# Minibinder edits against a RelE/ParE family toxin

The target is a RelE/ParE family toxin from a type II toxin-antitoxin system of Gammaproteobacteria. Its site combines an extended N-terminal segment with a helical surface of hydrophobic and charged residues.

Target sequence: MSSKYKIRKKALMDLEKIWLYTFNHWGVEQADDYVRLITDKFEWLAENPKAGQPRHEIKSGYLSALAGSHLIFYKLTRHQPDIVSVIHQKADISSRVGSPKEKFLP

The starting lead, a 75-residue minibinder: MSRAERVYRELMRMIEEEEREGVLSTEVPYVLVAFALRKLEAGEISEDEAAIFLEAVMGFIEFLRRFKDILVPEE

Predicted starting complex, target first:
Amino acid sequence: MSSKYKIRKKALMDLEKIWLYTFNHWGVEQADDYVRLITDKFEWLAENPKAGQPRHEIKSGYLSALAGSHLIFYKLTRHQPDIVSVIHQKADISSRVGSPKEKFLP
Amino acid sequence: MSRAERVYRELMRMIEEEEREGVLSTEVPYVLVAFALRKLEAGEISEDEAAIFLEAVMGFIEFLRRFKDILVPEE
């Protein structure tokens, strides 16, 4: 059975960090729910691949979409999303405007 | 054997399997197991609390396993 999207190992590692962070602060139920909210958005993007915000300032062909407090970065291959990373939206703002030297949120 | 010990053995088997396969990262699961053992040894959590925590880690590994079929190589 073919997948509706592909995912890079970087993005899975991002999900692990997000799960760990959410688990440590709010417990297992909240962590599971939040990661599922993000992965449900992956499914939605597979049905709406061009709905993301073009992010050519980062790299040609990249798009982003918001899920909760995180941005999903992806590109399209034959109308199929290739999920590249999942980054806290504040980290995206920080990189665009030259923010202070602080650790990212997962 | 206790519930915590049974869960620990099963979780370690799962993590070792993933490590041998080399597809999913195992760094976070290993850190979480070490964290639980340190808390248990220090008396900061009970054996029941450790079991519940380790079961949660197992559940998350099972969740990540669903993505193996759709992974693509990094460029």

All structures and outcomes here are computed; none comes from measurement.

## F60R and F67Y

In binder helix 3, F60 touches target E16, W19 and V35, while F67 touches target I7, L12 and T39. Together, F60R and F67Y are expected to lower affinity. R60 forms a salt bridge with E16 and Y67 hydrogen-bonds to target Y5, but these polar contacts apparently do not repay lost hydrophobic packing.

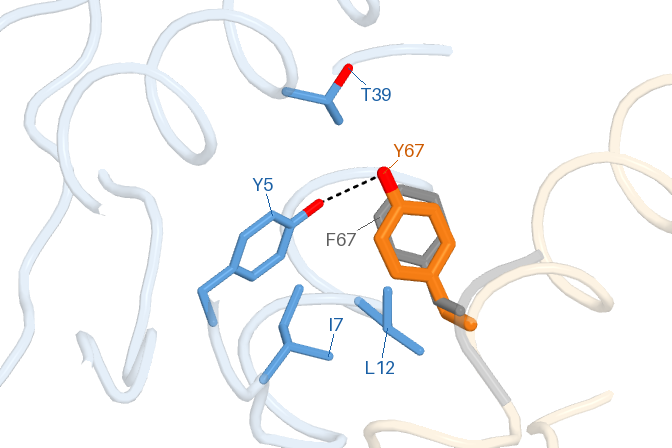
F67Y near target Y5, I7, L12 and T39, with the old side chain gray, the new one orange and target residues blue. The close-ups each come from a single predicted structure, whose polar contacts are dashed; the description keeps to bonds found in a majority of the models.

## L32A and E75D

Binder L32, in helix 2, rests against target L20, and terminal E75 grazes target R8. Upon L32A and E75D, the complex is predicted to form more readily, and this mutant becomes the current lead. A32 still meets L20, D75 forms salt bridges with target R8 and K75, and helical packing broadens. Either edit could account for the gain.

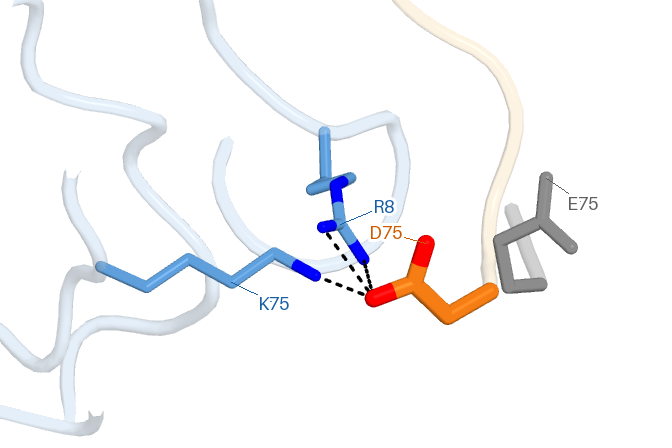
E75D beside target R8 and K75.

## L71Q

L71, in the binder's C-terminal tail, contacts target I7, K9 and L12. Predicted affinity after L71Q stands far below that of the current lead. Q71 loses I7, and its polar amide probably suits this hydrophobic patch poorly.

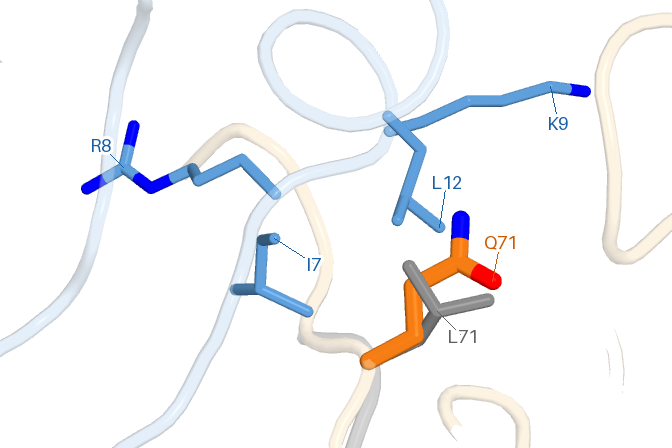
L71Q among target I7, R8, K9 and L12.

## F53L

F53, in binder helix 3, lies against target F23. With F53L, the binder is predicted to outperform the current lead, and the edit is kept. L53 retains F23, while binder V31, F35 and L64 gain target L20, F23 and L12, respectively. Although some other contacts lapse, the smaller side chain may let both helices settle better.

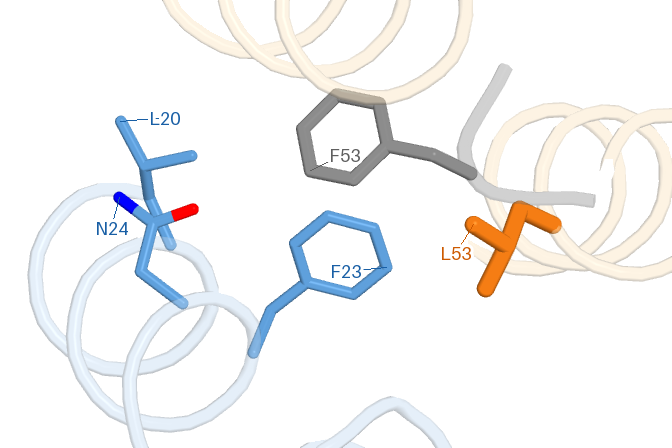
F53L near target L20, F23 and N24.

## V57F

V57, in binder helix 3, only brushes target W19. The computed call on V57F is much worse. F57 presses against W19, but binder L64 loses target L12, suggesting that the ring displaces the helix.

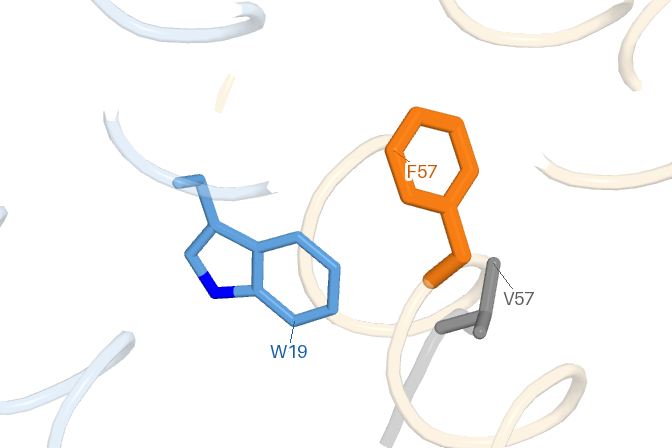
V57F beside target W19.

## F60R

In the current lead, binder F60 contacts target E16 and W19. F60R alone is expected to lower affinity. R60 keeps W19 but forms no salt bridge here, and binder F67 loses target T39. An aromatic ring probably covers this surface better than a flexible, charged chain.

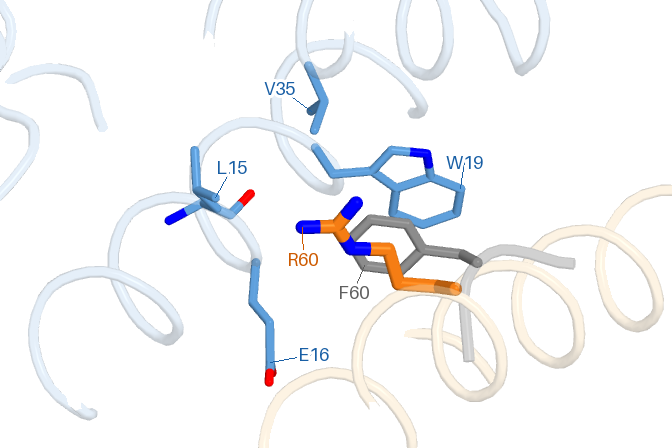
F60R near target L15, E16, W19 and V35.

## L24F

Binder loop residue L24 scarcely reaches target L12. Upon L24F, the complex is predicted to form less readily. F24 merely skims target K9, L12 and E16, while binder E74 loses its hydrogen bond to the K9 backbone. The ring may disturb its surroundings without adding useful packing.

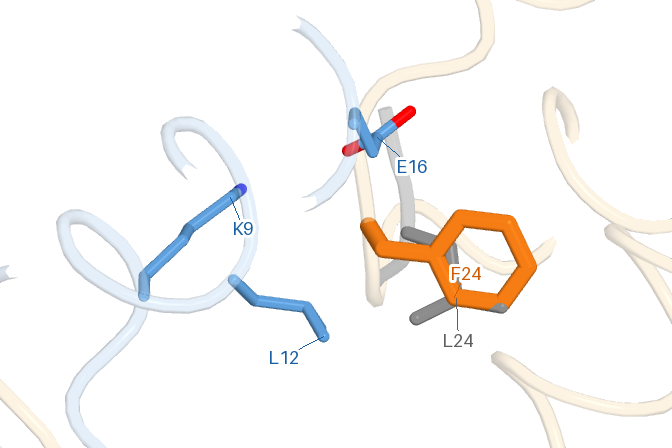
L24F near target K9, L12 and E16.

## L64K

L64, in binder helix 3, touches target L12 and E16. Modelled affinity after L64K stands about level with that of the current lead, which is retained. K64 gains a salt bridge with E16 but gives up L12, plausibly an even trade.

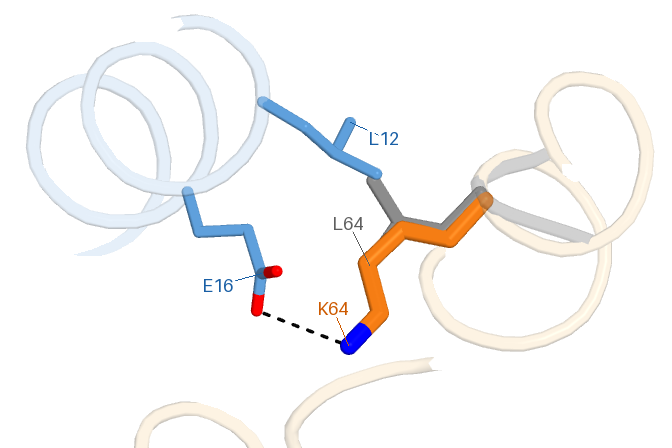
L64K beside target L12 and E16.

## A56F

A56, in binder helix 3, meets target V28. With A56F, the binder is predicted to perform like the current lead, and the edit is not kept. F56 reaches target V28, E29 and D32, but a ring beside two acidic residues may offer little benefit.

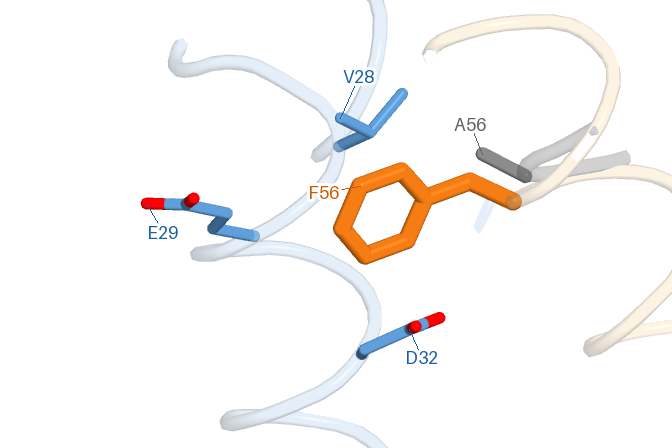
A56F near target V28, E29 and D32.

## E74R

Binder tail residue E74 forms a salt bridge with target R8 and hydrogen-bonds to the backbone of K9 and K10. The computed call on E74R is worse. R74 makes no lasting contact, and binder D75 loses its bridge to target K75. Repulsion from this basic patch is a likely cause.

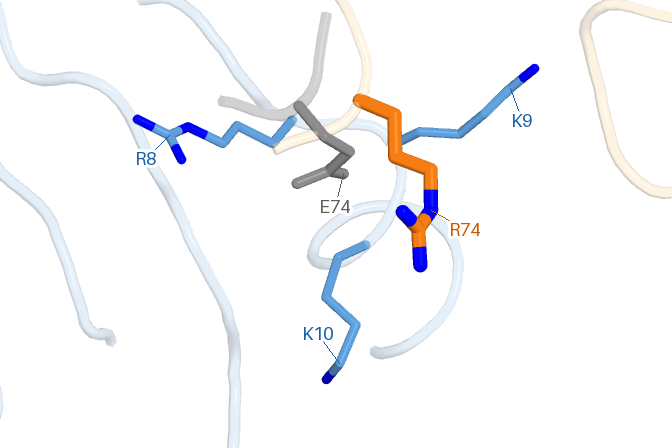
E74R near target R8, K9 and K10.

## A56G

A56G removes the binder methyl group that touches target V28. It is expected to raise affinity, and the mutant becomes the current lead. G56 only grazes target W19 and V28, while binder A32 and V57 gain target F23. The helices may repack slightly, though the tolerance for phenylalanine argues against simple crowding.

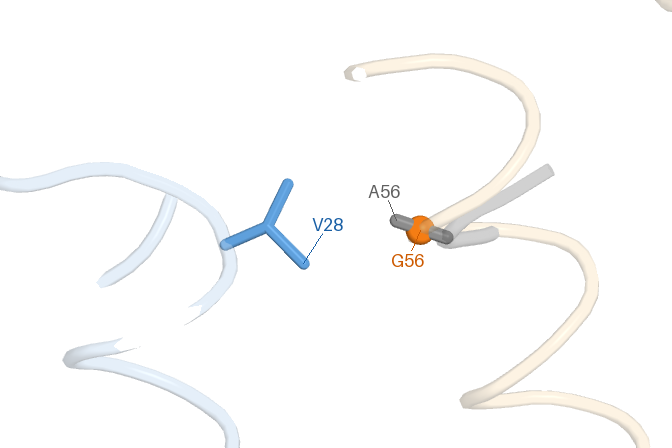
A56G beside target V28.

## V57W

Binder V57 now rests on target F23. Upon V57W, the complex is predicted to form far less readily. W57 contacts target W19 and L20, while binder A32 and F35 lose F23. As with phenylalanine, bulk here appears to disrupt neighbouring packing.

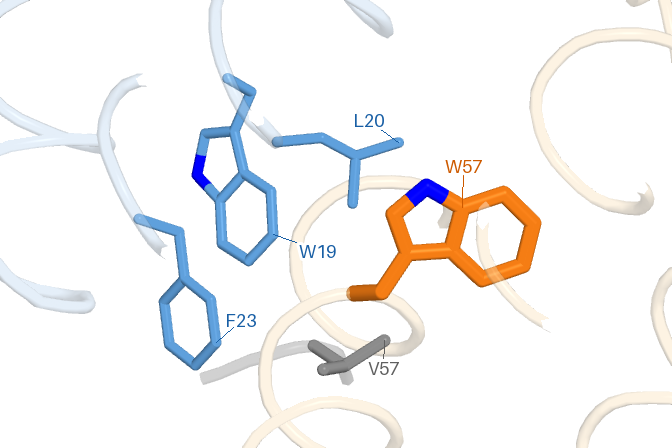
V57W among target W19, L20 and F23.

## A32Q and F35Y

In binder helix 2, A32 touches target F23, and F35 touches both F23 and N24. Predicted affinity after A32Q and F35Y stands far below that of the current lead. Q32 spreads across target W19, L20 and F23, while Y35 has no stable contact. Burying an amide or losing the ring's packing could be responsible.

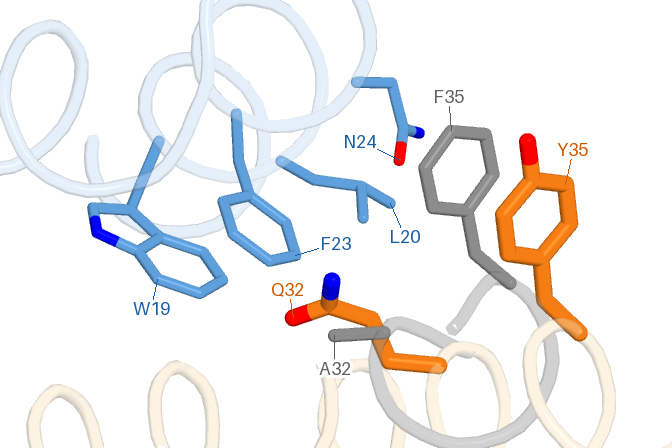
A32Q and F35Y near target W19, L20, F23 and N24.

## F67I and E74Q

Binder F67 covers target Y5, I7 and L12, while E74 engages target R8 and the K9 and K10 backbone. With F67I and E74Q, the binder is predicted to underperform the current lead by a wide margin. I67 reaches only I7, Q74 touches only K9, and other tail contacts lapse. The smaller side chain at 67 may leave the patch underfilled, though this mutant cannot separate the edits.

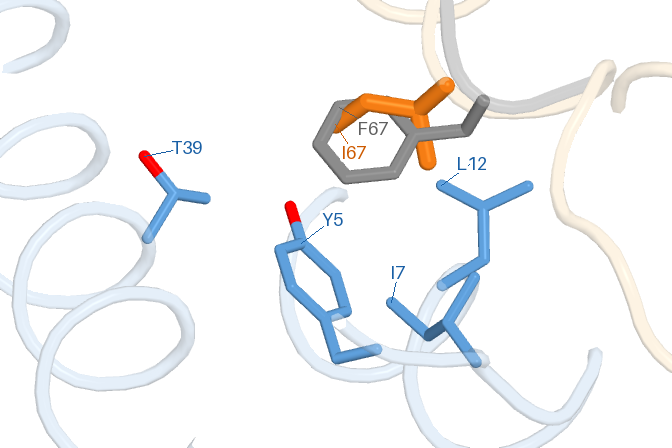
F67I near target Y5, I7, L12 and T39.

## E74Q

E74Q alone neutralizes the binder glutamate beside target R8, K9 and K10. The computed call is no appreciable difference, so the current lead stays. Q74 keeps R8 and the K10 backbone hydrogen bond. This implicates F67I, alone or in combination, in the preceding loss.

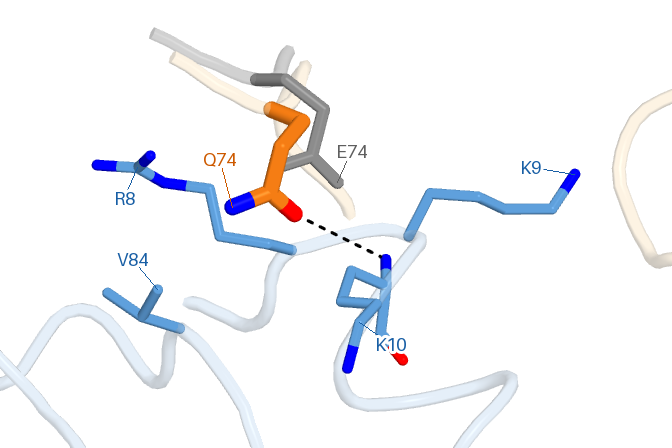
E74Q near target R8, K9, K10 and V84.

## I70V and E74F

Binder tail residue I70 touches target S3, Y5, K6 and I7, while E74 bonds to the target backbone. Together, I70V and E74F are expected to leave affinity essentially intact; neither is kept. V70 retains only its backbone hydrogen bond with I7, and F74 has no persistent contact. The contacts do not explain why these losses cost so little.

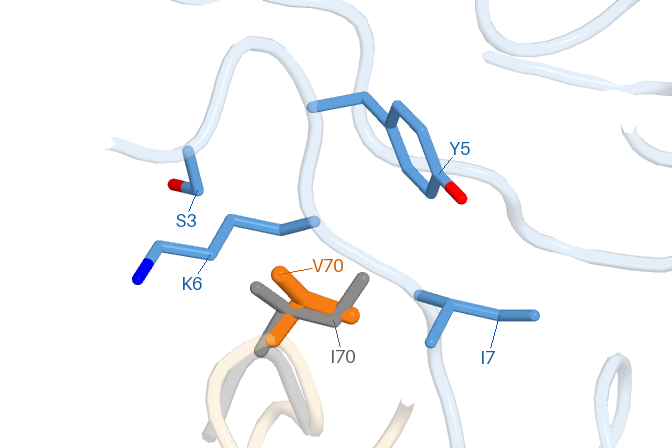
I70V near target S3, Y5, K6 and I7.

## L64K and E74D

Binder L64 meets target L12 and E16, and E74 lies along target R8 to K10. Upon L64K and E74D, the complex is predicted to form about as readily, leaving the current lead in place. K64 again trades L12 for a salt bridge with E16, and D74 preserves the backbone hydrogen bonds, suggesting that a shorter acid suffices.

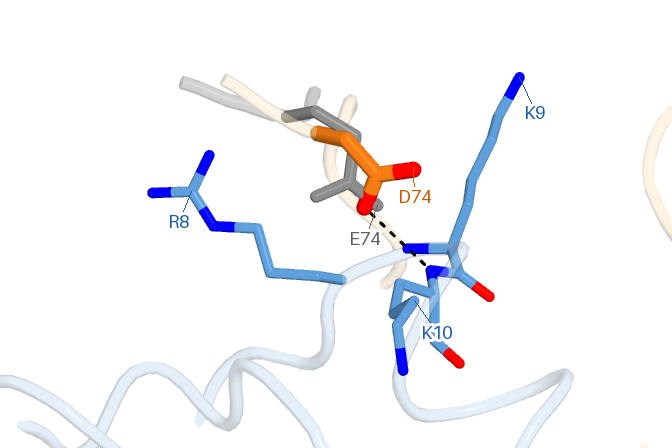
E74D near target R8, K9 and K10.

## F35W and V72Y

Binder F35 contacts target F23 and N24, while tail residue V72 touches target K6 and R8 and pairs with the I7 backbone. Predicted affinity after F35W and V72Y stands below that of the current lead. W35 keeps its partners, but Y72 loses R8 and binder E74 loses its hydrogen bonds to the target backbone. A shifted tail is plausible, although neither edit is isolated.

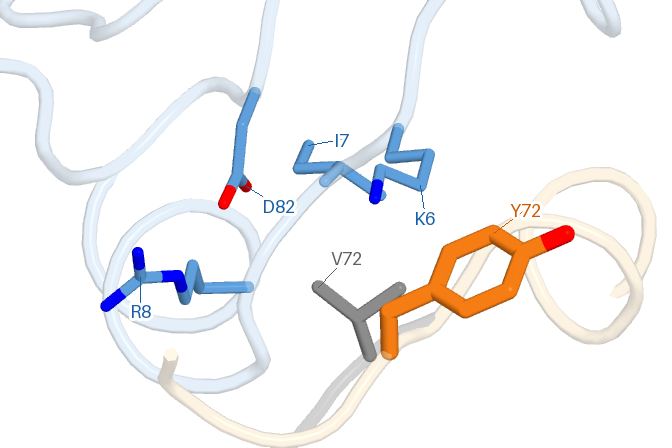
V72Y near target K6, I7, R8 and D82.

## The design with L32A, F53L, A56G and E75D

The best design overall carries these four edits and is predicted to bind far better than the start, with a confidently modelled interface.

Final sequence: MSRAERVYRELMRMIEEEEREGVLSTEVPYVAVAFALRKLEAGEISEDEAAILLEGVMGFIEFLRRFKDILVPED

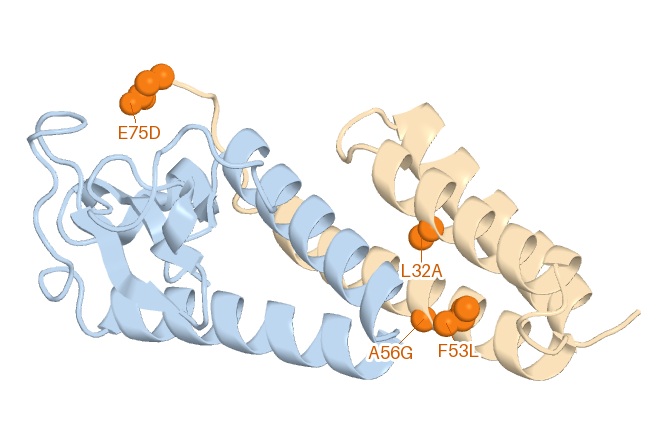
The final complex, with the target pale blue, the binder pale orange and side chains that differ from the start as orange spheres.

The predictions favor compact binder residues around target W19, L20 and F23: leucine at 53, glycine at 56 and valine at 57, alongside A32 and F35. They also favor phenylalanine at binder position 60, against target W19, and hydrophobic F67 and L71 near target I7 and L12.

In the favored tail, binder residues 70 and 72 pair with the target I7 backbone, and D75 meets target R8 and K75. Binder position 64 tolerates lysine, and 74 accepts acidic or neutral residues. The predictions argue against aromatic bulk at binder positions 24 and 57, arginine at 60 or 74, and glutamine at 71.